Sequence swaps in a minibinder against a DUF4259 protein

The target is a bacterial DUF4259 domain-containing protein.

Target sequence: MGAWGGAAWDNDDAADWFGDLFAATKLAQRVEKALKTKDVEEYAGKIRAAAYMLVALGRVYIWPVEDLDRHLRLAIEKLDAISRLEDYEGDENIAAEIAELRSRLKTLGAEPGAADDDAP

Starting binder: GGSGIKRMLKLIKIINAEYESRIKAAKAAGDKKAVKELAAGFKELVGEEFLPQAERALKFPKVSDEEKEKFKKELEELKKRYEEIMKLAAQ

Predicted complex (target, then binder):
Amino acid sequence: MGAWGGAAWDNDDAADWFGDLFAATKLAQRVEKALKTKDVEEYAGKIRAAAYMLVALGRVYIWPVEDLDRHLRLAIEKLDAISRLEDYEGDENIAAEIAELRSRLKTLGAEPGAADDDAP
Amino acid sequence: GGSGIKRMLKLIKIINAEYESRIKAAKAAGDKKAVKELAAGFKELVGEEFLPQAERALKFPKVSDEEKEKFKKELEELKKRYEEIMKLAAQ
């Protein structure tokens, strides 16, 4: 079986499997709905859990490519808001989650706000 | 079948379009430093990483020879687009 890199997702069988998984579960849509929850203070736990799906799975060969940039940005926005809540202020774990998501976004070549109107 | 190459081709198309837009805007603003930085990042990301990765991904898809040839043609079009954008940045 051929692979183009060393990670578990760097092969066509894995990419096919993740594609089928996301299609069957509507996972990206479910995560987006949870991330869009408006009352951040009331639902911080749910929103953070949804954002963690991007921390774990927000990669080109796993996440739907069409949604990846937008979902990474949304997850960062929501975790930033959560990090300002009294219960989360100075929390090293949420800071690490945010840092990971920002790293993923940069590896896609995207800058915050730079491409949302220009994307096809 | 072929999800790896399909995903990478889609990503390259998106990133080509994004960088072209940003380079054009920086050129219109007269910001030569921004153009240079954008071109360097674009070359590193697409030219040195994603295009070679797409070449490797093209070797292994469980698809018909006809579909594989279609992906090869699409990749060549994206490489040509990449080169055109790099030329734009150099002007």

Every structure and every effect on binding described here is computed by a prediction model, not measured.

The first mutant is S3->Y. The binder's S3, in helix 1, rests against target A15 and hydrogen-bonds to target D12 and D16. Introduce tyrosine and what you get is a predicted decline in binding, so the starting design stays. The mutant cannot be placed reliably on the target, which leaves the cause open.

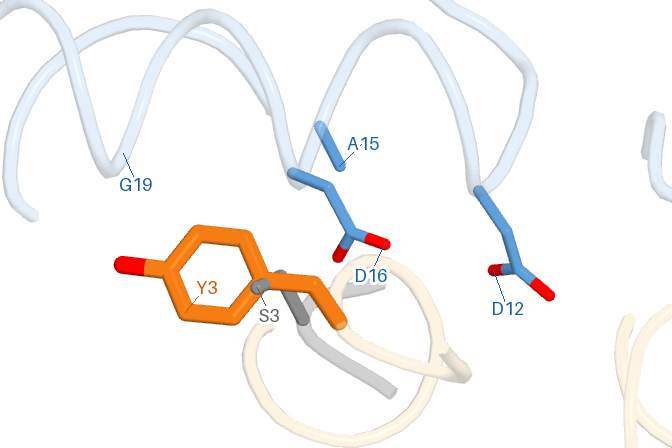
S3->Y beside target D12, A15 and D16, with the old side chain gray, the new one orange and target residues blue. Here and below, any dashes link polar atoms that lie close in one sampled model; the text goes by what most predictions agree on, which may be fewer bonds.

Next is R7->Q, one turn along the helix, where arginine hydrogen-bonds to the target backbone at A15, V60 and W63. The prediction: probably a worse binder, and the swap is dropped. Losing those bonds may matter, but there is no dependable structure to check.

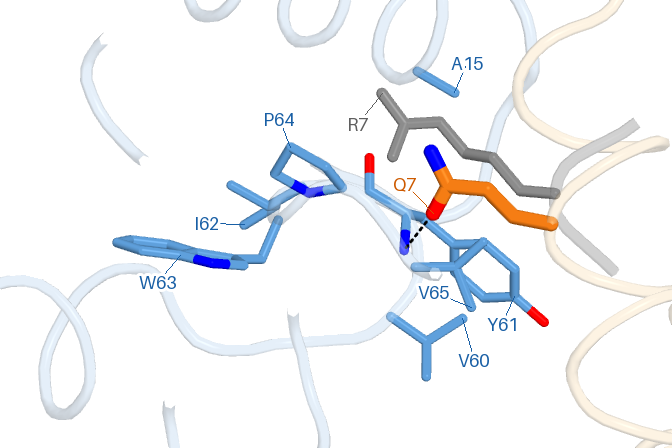
R7->Q near target A15, V60, W63 and V65.

A change is made in helix 2: A57->V, at an alanine touching target W4. The predicted outcome is improved binding, making this the best design so far. Valine keeps that contact, and binder F60 now reaches the tryptophan too. The extra nonpolar bulk plausibly covers the ring better.

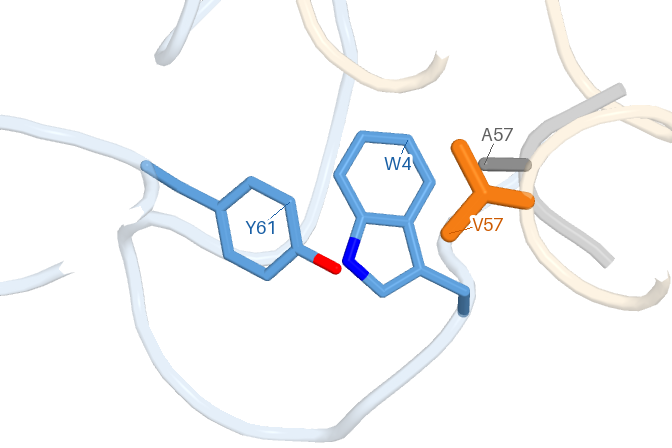
A57->V beside target W4 and Y61.

Onto this design go S3->Y + R7->Q + I15->K + R56->I. The serine bonds to target D16 and binder R7 to the target backbone, while the isoleucine grazes target L108 and binder R56 has no lasting partner. The combination is predicted to help binding, and all four swaps carry forward. Binder Y3 lies across target A15, D16 and G19, and binder Q7 bonds to the backbone of target W63 and V65. The new lysine pairs with target D69 and bonds to the backbone of target L108, while the new isoleucine just brushes target W4. Two swaps that hurt alone thus belong to a better design in new company, though no single swap can take the credit.

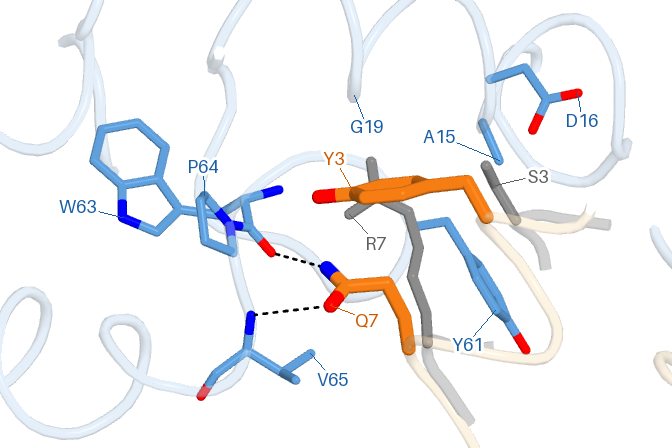
R7->Q and S3->Y with target A15, D16, G19, W63 and V65.

The next mutant is K15->I + V57->L + F60->K + K80->R. Binder K15 pairs with target D69, the valine and phenylalanine both touch target W4, and binder K80 has no steady contact. Predicted binding deteriorates sharply, and no trustworthy bound structure emerges. Disturbing the nonpolar cover of the tryptophan is one possible cause.

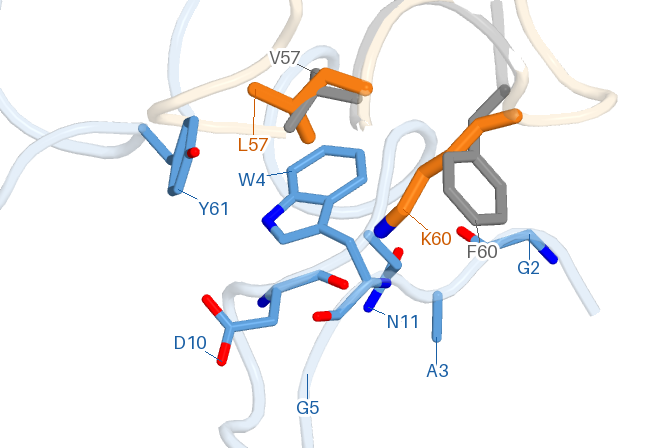
F60->K and V57->L laid onto the earlier design's pose, near target G2, A3, W4 and Y61.

In L45->W + K62->R, the leucine starts against target L108 and G109, and the lysine forms a salt bridge with target D13. Introduce both and you get a large predicted decline. Arginine keeps the bridge and tryptophan adds a bond to the backbone of target T107, but binder V57 loses target W4 and binder F60 loses target G2. A local gain may come at the price of poorer seating elsewhere.

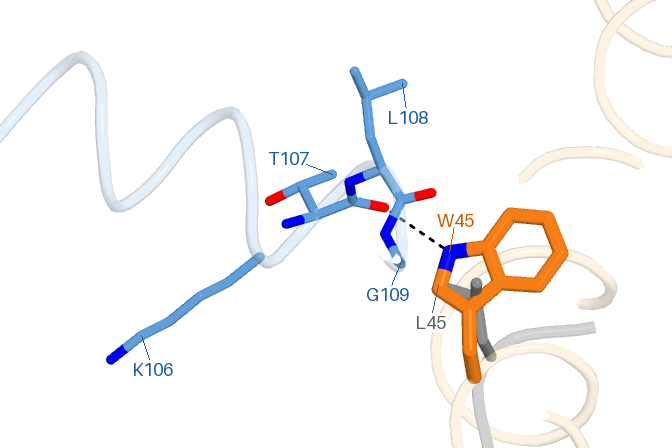
L45->W beside target T107, L108 and G109.

Now take G2->V + Q7->N + L38->I + F60->K. The glycine's backbone bonds to target D16, the glutamine bonds to target W63 and V65, the leucine has no steady partner, and the phenylalanine covers target G2, A3 and W4. The prediction: probably a much worse binder. Valine keeps the glycine's bond and lysine still lies along the phenylalanine's patch, but asparagine loses the glutamine's bonds. It may be too short to reach, and lysine may be a poor substitute for an aromatic ring.

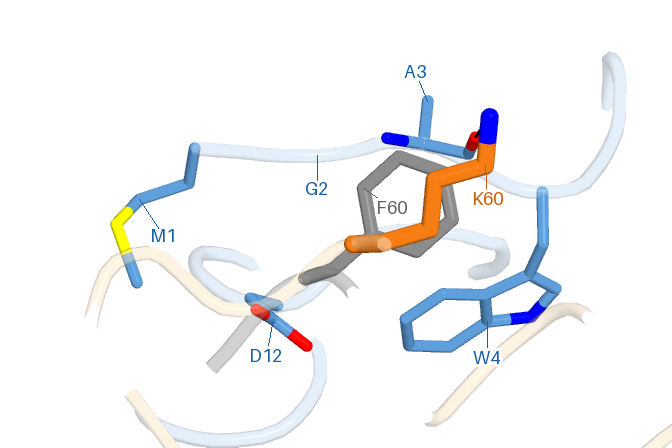
F60->K with target G2, A3 and W4.

A single change follows: Q53->R, at a helix 2 glutamine that hydrogen-bonds to target Y61. The computed outcome is a decline in binding. Arginine only skims the tyrosine and the bond is gone, suggesting that the shorter, neutral amide fits here better.

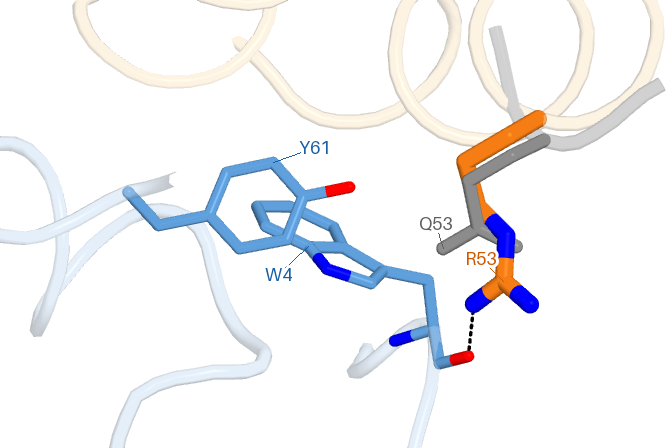
Q53->R near target W4 and Y61.

G4->A adds a methyl group early in helix 1, where glycine makes only faint contact with target W4, D12, A15 and Y61. This swap is predicted to help binding and joins the best design so far. Alanine nestles against target W4 and Y61, while binder Y3 gains contact with target Y61 and I62, including a bond to the latter's backbone. The methyl probably fills a small gap beside the aromatic rings, and alanine also favors a helix more than glycine does.

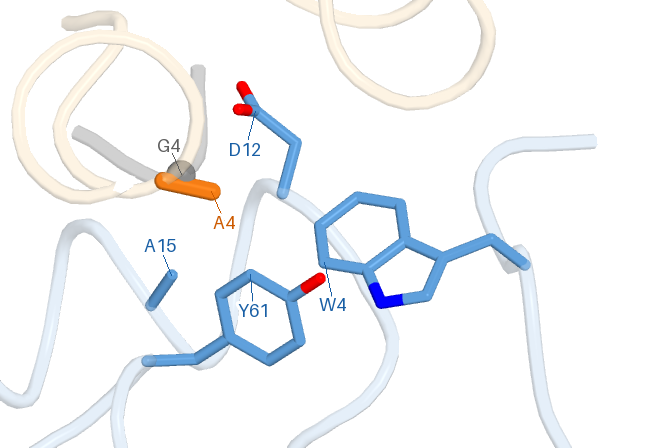
G4->A among target W4, D12, A15 and Y61.

M8->L + K15->E replaces a methionine touching target Y61 and the lysine that engages target D69 and L108. Predicted binding stays about the same, and the swaps are not kept. Leucine only grazes target Y61, and glutamate loses the lysine's salt bridge and hydrogen bond. Those contacts appear dispensable, unless the two swaps offset each other.

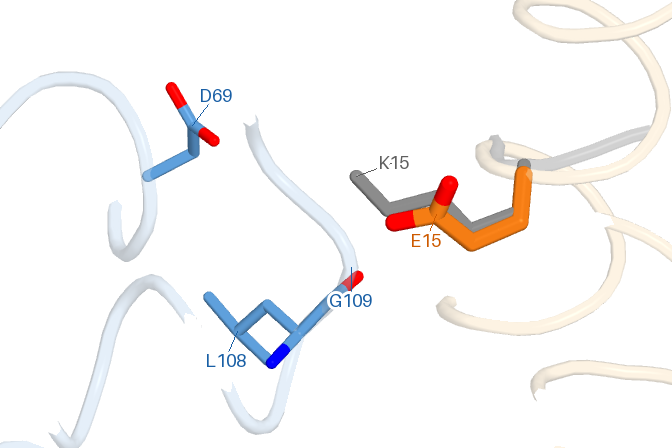
K15->E near target D69, L108 and G109.

Next comes Y3->R + Q7->I + L45->V + P61->N. The tyrosine spans target A15, D16, G19, Y61 and I62, and the glutamine bonds to the backbone of target V60, W63 and V65. The leucine touches target L108 and G109, and the proline brushes target D12. Introduce these and you get a steep fall in predicted binding. Valine and asparagine keep similar contacts, and arginine forms salt bridges with target D16 and D20 but gives up target Y61 and I62. Isoleucine's side chain cannot hydrogen-bond at all. New charge pairs apparently do not replace the lost hold on the target backbone.

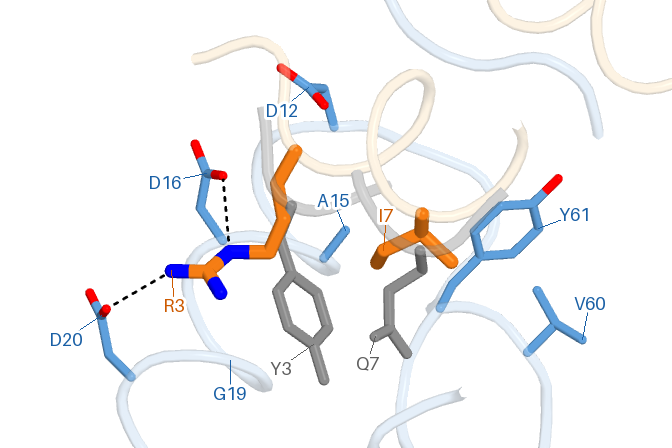
Y3->R and Q7->I with target D16, D20, V60 and Y61.

Y3->S + Q7->R + K10->F + K15->D returns that same tyrosine and glutamine to their starting identities and replaces lysines paired with target E66 and D69. The prediction: probably a far weaker binder. Serine and arginine recover their original contacts, but both salt bridges vanish and binder V57 loses target Y61. Since an acid at binder position 15 was tolerated earlier, the other swaps seem likelier causes.

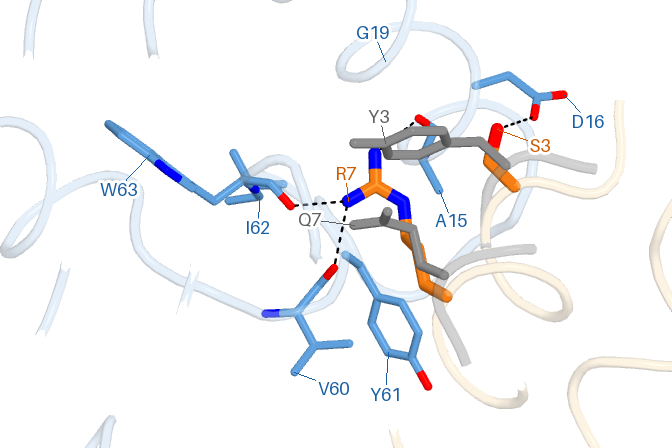
Q7->R and Y3->S with target A15, D16, V60, Y61 and W63.

Two changes are made: R22->K + L45->Y. The arginine lightly touches target E111 and P112, and the leucine sits against target L108 and G109. The predicted outcome is improved binding, and this becomes the best design so far. Lysine has no steady partner and tyrosine rests on target G109, so the contacts do not explain the gain.

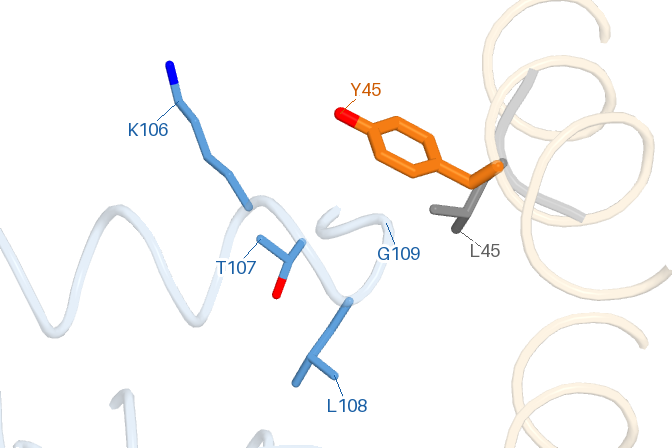
L45->Y beside target T107, L108 and G109.

A4->D replaces the alanine tucked against target W4 and Y61. This swap is predicted to hinder binding severely, leaving no reliable placement. A carboxylate is probably costly to bury beside those rings, and nearby target D12 may repel it.

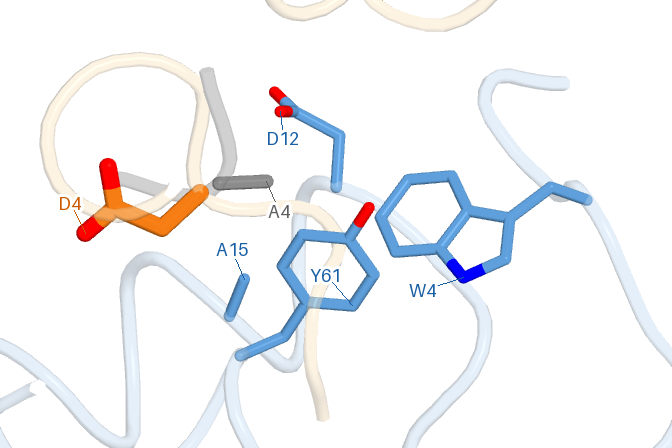
A4->D laid onto the earlier design's pose, among target W4, D12, A15 and Y61.

In F50->L + V57->I, the phenylalanine touches target L108 and the valine touches target W4 and Y61. For this mutant, modelled binding deteriorates. Isoleucine keeps both aromatic partners, but leucine loses target L108, which binder Y45 now contacts. Either the lost phenylalanine contact or crowding by isoleucine could be responsible.

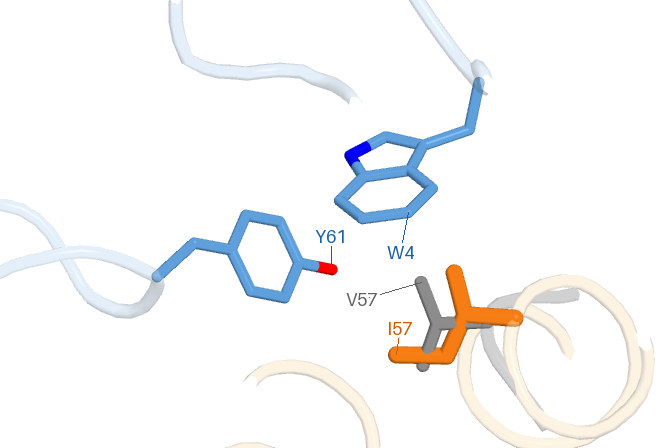
V57->I beside target W4 and Y61.

A4->Q + L11->R + F50->D + K62->R alters residues that meet, respectively, the target's W4 and Y61, its V60, its L108 and its D13. Introduce them together and you get a large predicted loss of binding, with no credible bound structure. Making three nonpolar contact residues polar or charged is a plausible cause.

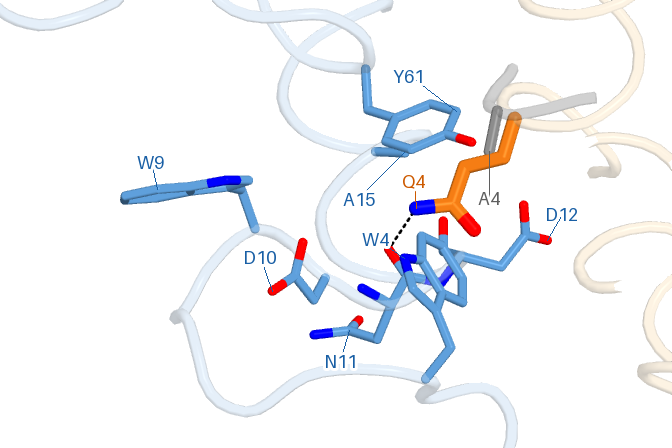
A4->Q near target W4, D12, A15 and Y61.

I14->N + Q53->W replaces an isoleucine that grazes target V65 and E66 and the glutamine bonded to target Y61. The prediction: probably a worse binder. Asparagine makes no lasting contact, and tryptophan leans on target W4 instead of bonding to target Y61. Both replacements of binder Q53 lose that bond and accompany a decline, which suggests it matters.

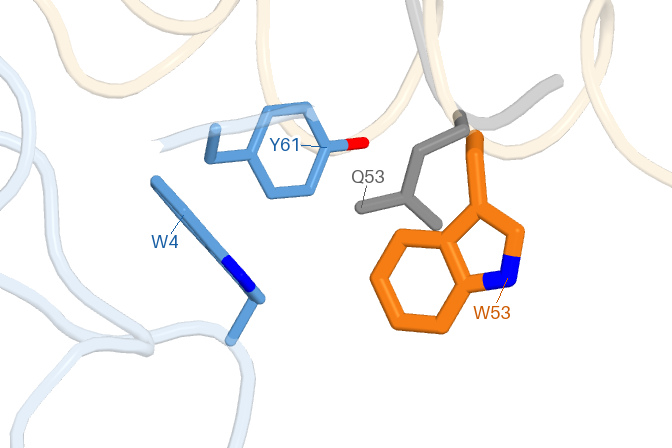
Q53->W beside target W4 and Y61.

The best design overall carries S3->Y + G4->A + R7->Q + I15->K + R22->K + L45->Y + R56->I + A57->V. It is predicted to bind far better than the start, with a confidently modelled interface.

Final binder: GGYAIKQMLKLIKIKNAEYESKIKAAKAAGDKKAVKELAAGFKEYVGEEFLPQAEIVLKFPKVSDEEKEKFKKELEELKKRYEEIMKLAAQ

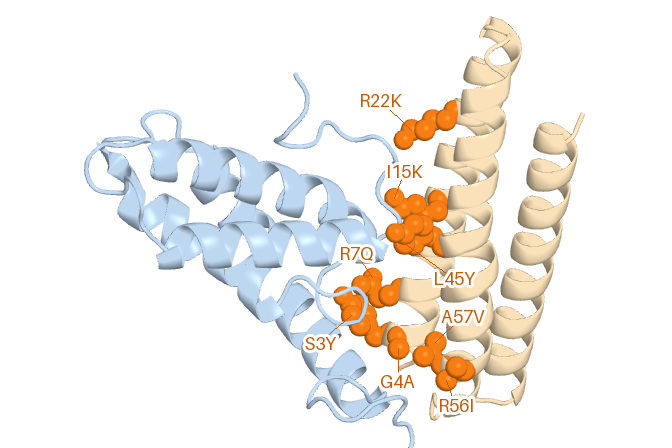
The whole final complex, with the target pale blue, the binder pale orange and side chains that differ from the start as orange spheres.

The predictions favor a snug nonpolar cover over target W4 and Y61. The clearest evidence is for alanine at binder position 4 and valine at 57, each tested alone, with binder F60 alongside and binder Q53 hydrogen-bonding to target Y61. They also favor tyrosine at binder position 3 and glutamine at 7, which bond to the target backbone between V60 and V65, although neither helps alone in the starting design.

Around this center, the favored design sets binder Y45 and F50 against target G109 and L108, and binder K10 and K62 against target E66 and D13. These positions were changed only in groups, so their individual worth is less certain, and binder position 15 seems tolerant.

The predictions argue against an acid at binder position 4 and arginine at 53. More tentatively, they disfavor lysine at 60, anything larger than valine at 57, and a side chain at 7 that cannot bond to the target backbone.